Researcher: A tyrosine ringed by nanobody side chains marks our site on the target, the acyl carrier protein from Arenibacter.

Target sequence: MKESIIQFIKSEISNKKLEDINGDEMLFDSGIIDSLGIMRLIAFIENESQEKIPYQDLTVENFSTVNRIVAYLSHKS

Starting nanobody: QVQLVESGGGLVQAGGSLRLSCAASGFTIRNAYMAWYRQAPGKEREWVAAIMAIRDDTKYADSVKGRFTISRDNAKNTVYLQMNSLKPEDTAVYYCYVLASGFYWGQGTQVTVSA

Modeller: That is the helical target residue Y55, counting sequentially along each chain without antibody numbering. All structures and outcomes here are computed predictions, and real binding may differ.

Researcher: Binder D57 in CDR2 hydrogen-bonds to target Y55. In CDR3, Y97 bonds to the target's L58 backbone, and F103 covers target F28, T59, V60, F63 and S64. How do D57S, Y97D and F103H together rate for affinity?

Modeller: Strongly negative, most likely. The candidate has no reliable predicted placement. Three contacts change at once, so none can be singled out.

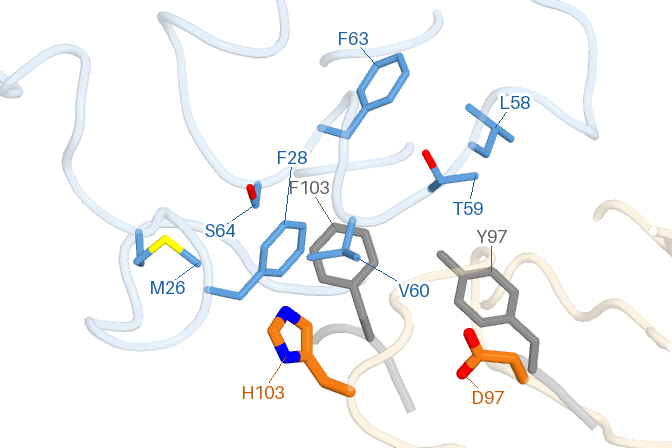
F103H and Y97D overlaid on the baseline pose, with old side chains gray, new ones orange, and target residues including F28, L58 and F63 blue. Here and below, any dashes link polar atoms that lie close in one sampled model; the discussion ignores those that don't recur across predictions.

Researcher: Binder I54 in CDR2 rests on target M39, D57 bonds to target Y55, and S101 in CDR3 grazes target F28, D34 and S35. Suppose I54F, D57N and S101N are introduced?

Modeller: Binding would probably weaken greatly, with no dependable pose. Losing the aspartate's charge may contribute.

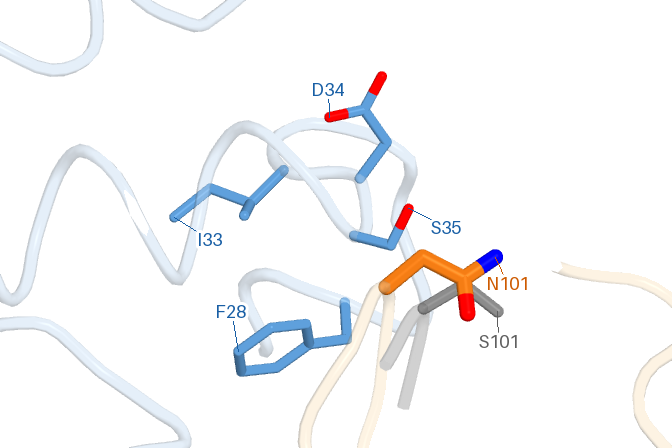
S101N near target F28, D34 and S35.

Researcher: Y97T alone replaces the tyrosine bonded to the target's L58 backbone. Which way does binding move?

Modeller: Sharply downward, in the prediction, and placement becomes uncertain. Threonine keeps a hydroxyl but is probably too short to reach that backbone.

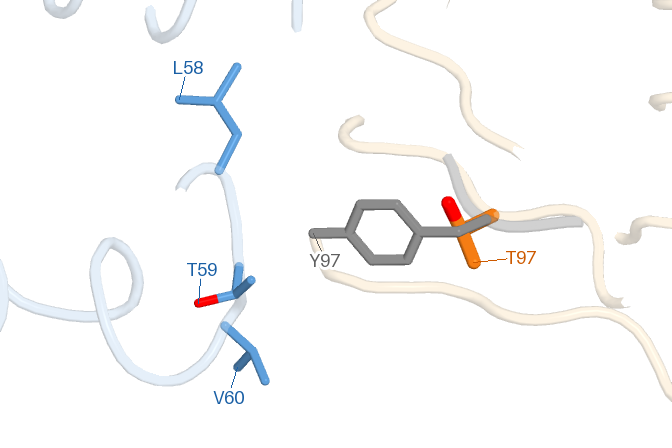
Y97T overlaid on the baseline pose beside target L58, T59 and V60.

Researcher: Binder S101 skims target F28, D34 and S35. Is S101Q positive, negative or null?

Modeller: Null, most likely, so serine stays. Glutamine brushes the same residues, its longer polar side chain apparently finding no new partner.

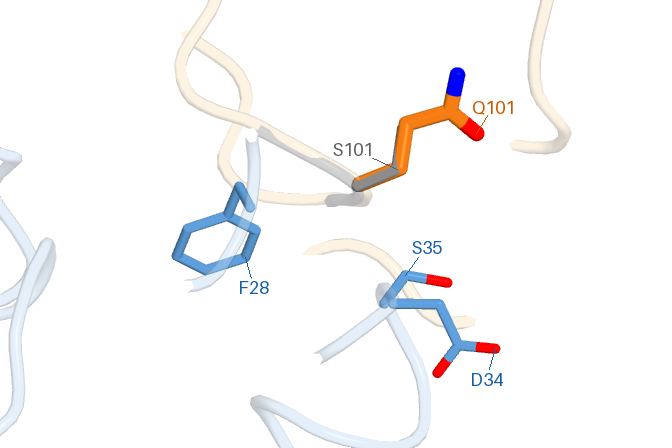
S101Q beside target F28, D34 and S35.

Researcher: In CDR1, N31 grazes target S35, L36 and M39, while Y33 lies against target Y55 and L58 and bonds to the Y55 backbone. G102 in CDR3 brushes target F28. What happens with N31D, Y33I and G102D?

Modeller: Binding would probably fall steeply, and no clear pose emerges. Added negative charge near target D34, or altered packing at binder position 33, could be responsible.

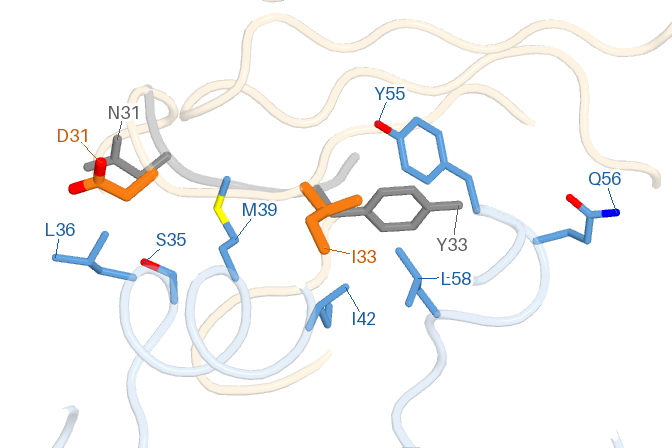
Y33I and N31D with target S35, M39, Y55 and L58.

Researcher: N31Y and G102Q alter those same light contacts, and F103Q replaces the ring covering the target's F28 and F63 patch. Which direction for the three together?

Modeller: Downward: predicted binding deteriorates. Binder Y31 and I54 meet target L36, while Q102 and the S101 backbone engage target D29. But Q103 retains only target V60, and Y97 loses its hydrogen bond. The gains seemingly cannot repay those losses.

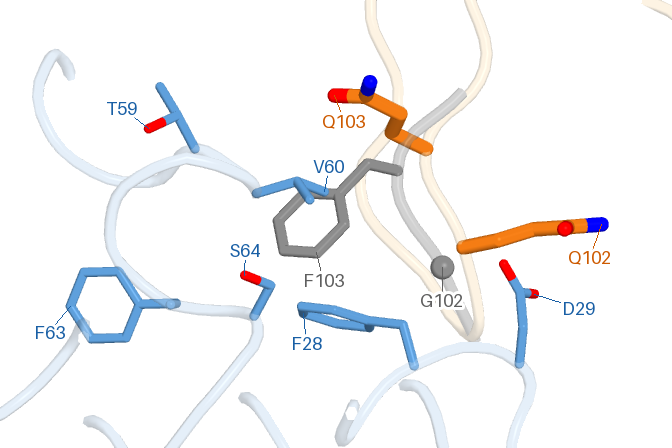
F103Q and G102Q near target F28, D29, V60 and F63.

Researcher: Rate N31L alone, where the asparagine lightly contacts target S35, L36 and M39.

Modeller: Positive, most likely, and this candidate becomes the baseline. Leucine only grazes target M39, but binder S101 gains a backbone hydrogen bond to target S35, so the benefit may be indirect.

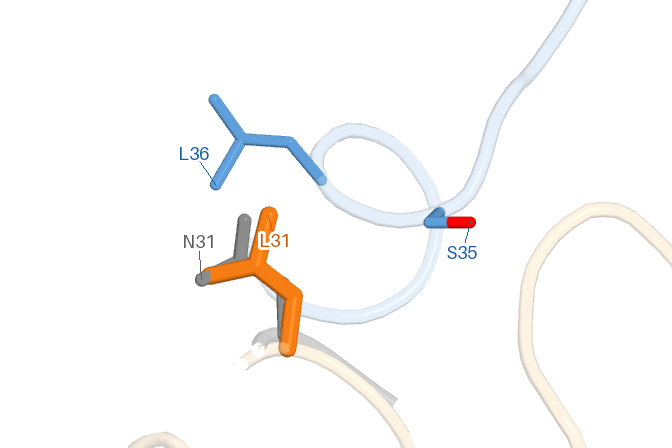
N31L beside target S35 and L36.

Researcher: Suppose S101P replaces that serine, now bonded to target S35.

Modeller: Binding would probably weaken. Proline just brushes target F28 and S35, while binder A100 settles against S35. Proline has no backbone NH to donate, and the lost bond seems to go uncompensated here.

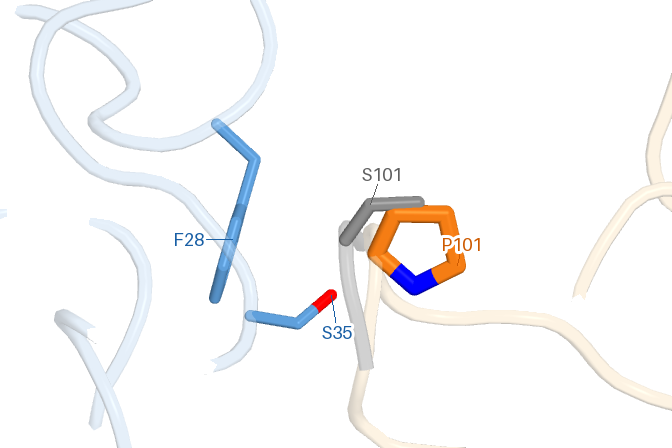
S101P beside target F28 and S35.

Researcher: Binder Y33 contacts target L58 and Y55, bonding to the latter's backbone. Which direction for Y33L?

Modeller: Steeply downward for modelled binding, without a trustworthy pose. Leucine lacks the ring and hydroxyl, which this baseline may depend on.

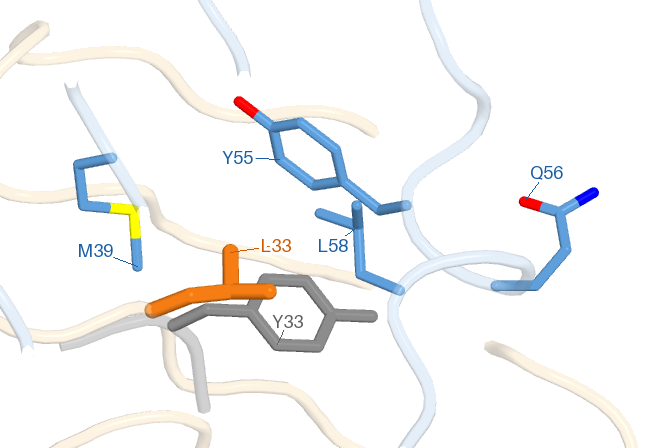
Y33L among target M39, Y55, Q56 and L58.

Researcher: Binder Y97 still bonds to the target's L58 backbone. How does Y97T rate with L31 present?

Modeller: Strongly negative, most likely. Placement is again unresolved, consistent with threonine's insufficient reach.

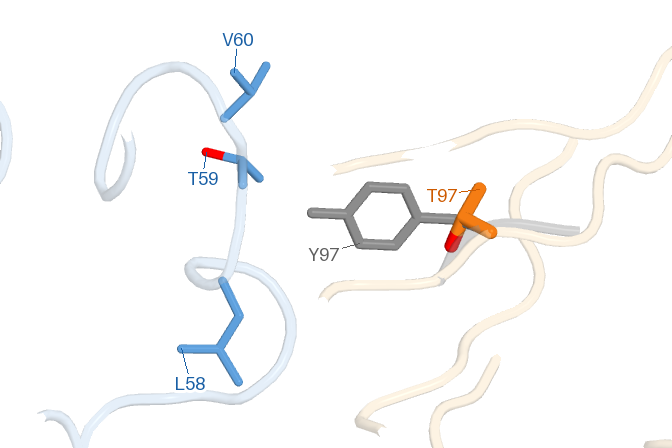
Y97T superimposed on the baseline pose near target L58, T59 and V60.

Researcher: Binder D57 leans on target Y55 and hydrogen-bonds to it. What would D57N alone do?

Modeller: It would probably weaken binding greatly, leaving no reliable pose. Asparagine is similar in size but neutral, suggesting that a carboxylate is the better acceptor for the tyrosine hydroxyl.

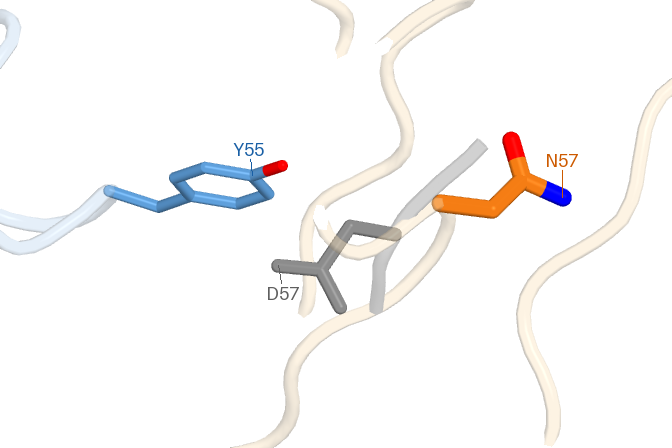
D57N beside target Y55.

Researcher: Which direction for Y97M, at the binder's link to the target's L58 backbone?

Modeller: Far downward, as computed, with the docking uncertain. Methionine is long and hydrophobic but presumably cannot replace a hydroxyl held out on a rigid ring.

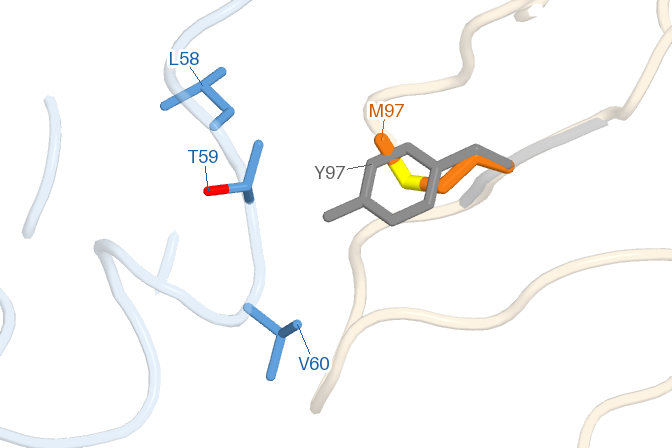
Y97M overlaid on the baseline pose near target L58, T59 and V60.

Researcher: The binder's R55, in CDR2, forms a salt bridge with target E46 near the like-charged target K52. Rate R55Y.

Modeller: Negative, most likely. The new tyrosine only skims target A43 and Y55. Losing the salt bridge apparently outweighs any relief from repulsion.

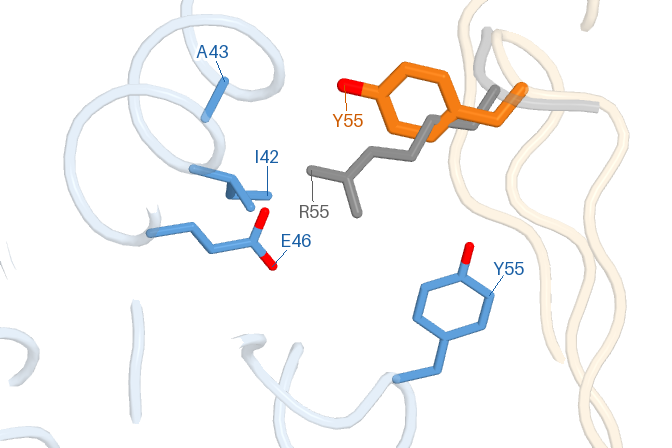
R55Y near target A43, E46 and Y55.

Researcher: L99 in CDR3 nestles against target F28 and I38. Suppose the substitution is L99W.

Modeller: Binding would probably drop severely. No settled pose is predicted, perhaps because tryptophan overfills this hydrophobic space.

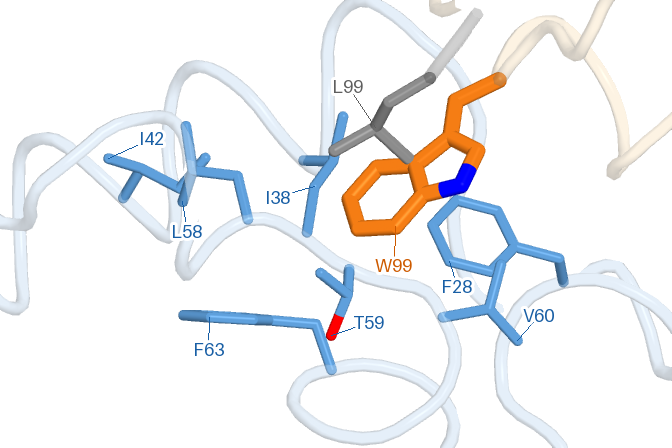
L99W among target F28, I38, I42 and L58.

Researcher: A32 in CDR1 grazes target M39. In CDR3, A100 skims target F28, D34, S35 and I38, and S101 bonds to S35. Which direction for A32S, A100G and S101P together?

Modeller: Upward: predicted binding improves, and all three join the baseline. Binder G100 makes backbone hydrogen bonds with target S35, while S32 and P101 touch the target only lightly. Glycine's flexibility may let position 100 take over the bonding that proline gives up, though no substitution is isolated as the cause.

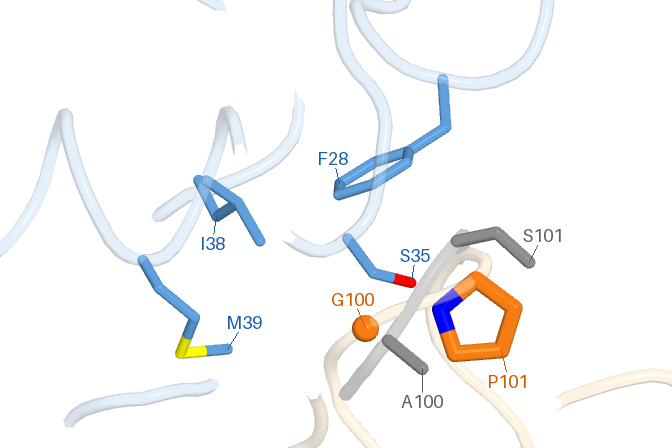
A100G and S101P near target F28, S35 and I38.

Researcher: Binder D57 holds target Y55, G100 bonds to target S35, and F103 covers the patch around target F63. Rate D57I, G100A and F103L together.

Modeller: Strongly negative, most likely, with no credible placement. Losing the carboxylate, the flexibility or the aromatic surface could each contribute.

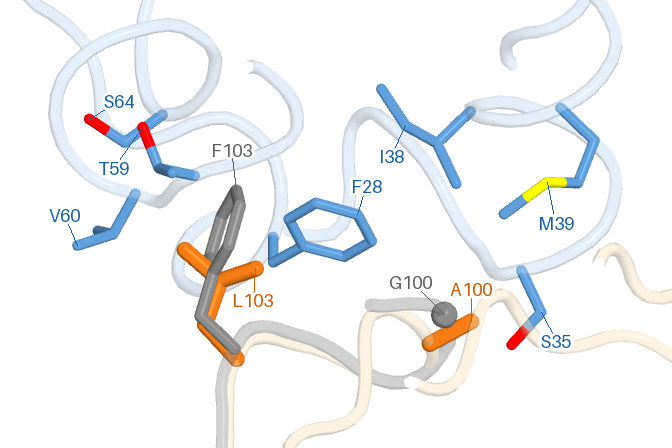
F103L and G100A overlaid on the baseline pose near target F28, S35 and V60.

Researcher: Suppose D57N is made in this baseline, where the aspartate still bonds to target Y55.

Modeller: Binding would probably weaken greatly. Asparagine loses the hydrogen bond and scarcely meets Y55, again pointing to a need for the charged acceptor.

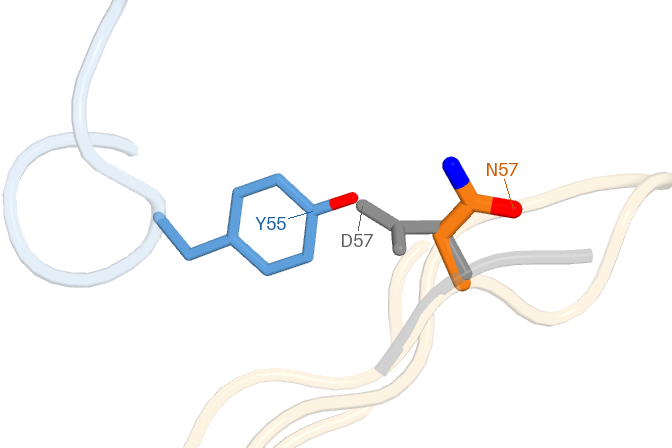
D57N next to target Y55.

Researcher: R30 in CDR1 and A53 in CDR2 have no consistent target contact, while Y33 bonds to the target's Y55 backbone and lies against Y55 and L58. Which direction for R30S, Y33L and A53V?

Modeller: Upward for expected binding, giving a new baseline. Binder L33 keeps both packing partners without the hydrogen bond, L31 gains contact with target L36, and R55 sits near target K52 again. S30 and V53 still lack steady contacts. Since Y33L alone fares badly in an earlier baseline, the surrounding substitutions may reshape the loops to suit leucine, but the contacts do not settle why.

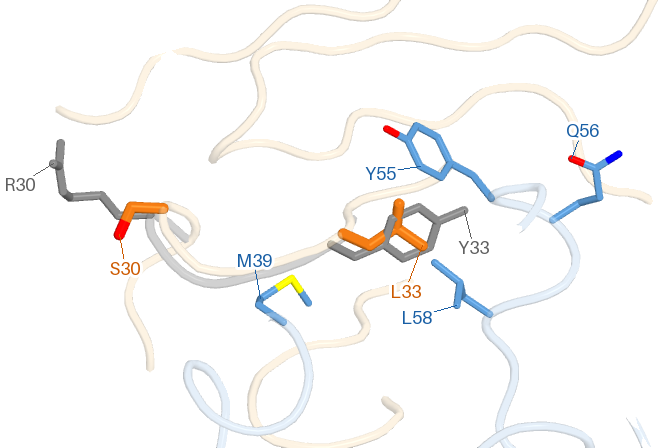
Y33L and R30S, with target M39, Y55 and L58.

Researcher: Binder P101 lightly touches target F28 and S35. Rate P101N.

Modeller: Negative, most likely. Asparagine makes the same faint contacts, but binder G100 loses its bonds to target S35, and L99 loses contact with target L58. Proline plausibly braces the loop when glycine precedes it.

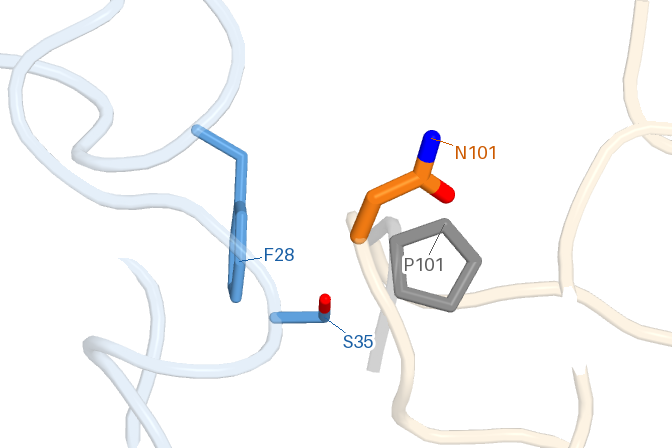
P101N beside target F28 and S35.

Researcher: Which candidate is best overall?

Modeller: The one carrying R30S, N31L, A32S, Y33L, A53V, A100G and S101P. It is predicted to bind far better than the start, with a confidently modelled interface.

Final sequence: QVQLVESGGGLVQAGGSLRLSCAASGFTISLSLMAWYRQAPGKEREWVAAIMVIRDDTKYADSVKGRFTISRDNAKNTVYLQMNSLKPEDTAVYYCYVLGPGFYWGQGTQVTVSA

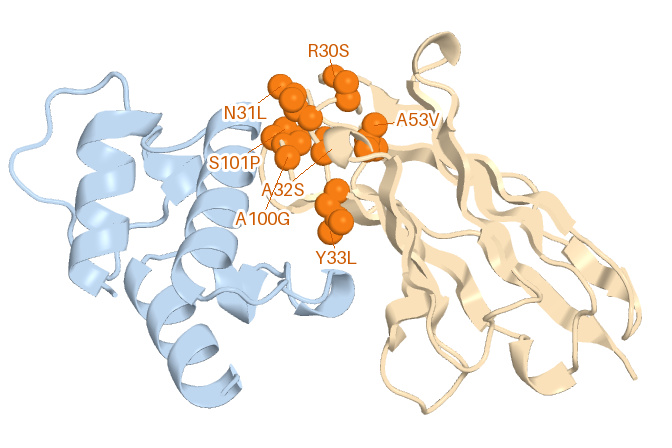
The whole final complex, with the target pale blue, the binder pale orange and side chains that differ from the start as orange spheres.

Researcher: What does this target want from a binder?

Modeller: The predictions favor surrounding target Y55 with an aspartate at binder position 57 and packing from A50, M52, K59 and position 33. They favor arginine at binder 55 for target E46, and tyrosine at 97 to reach the target's L58 backbone. The hydrophobic surface around target F28 suits a medium-sized leucine at 99 and an aromatic phenylalanine at 103. Near target S35 and L36, they favor leucine at 31 and glycine at 100 paired with proline at 101.

They disfavor neutralizing binder D57, replacing Y97, giving up the R55 salt bridge or putting tryptophan at 99. Candidates replacing F103 also fare worse, though always alongside other substitutions. Leucine at 33 and proline at 101 are favored only in combination with other changes, so avoid introducing either alone.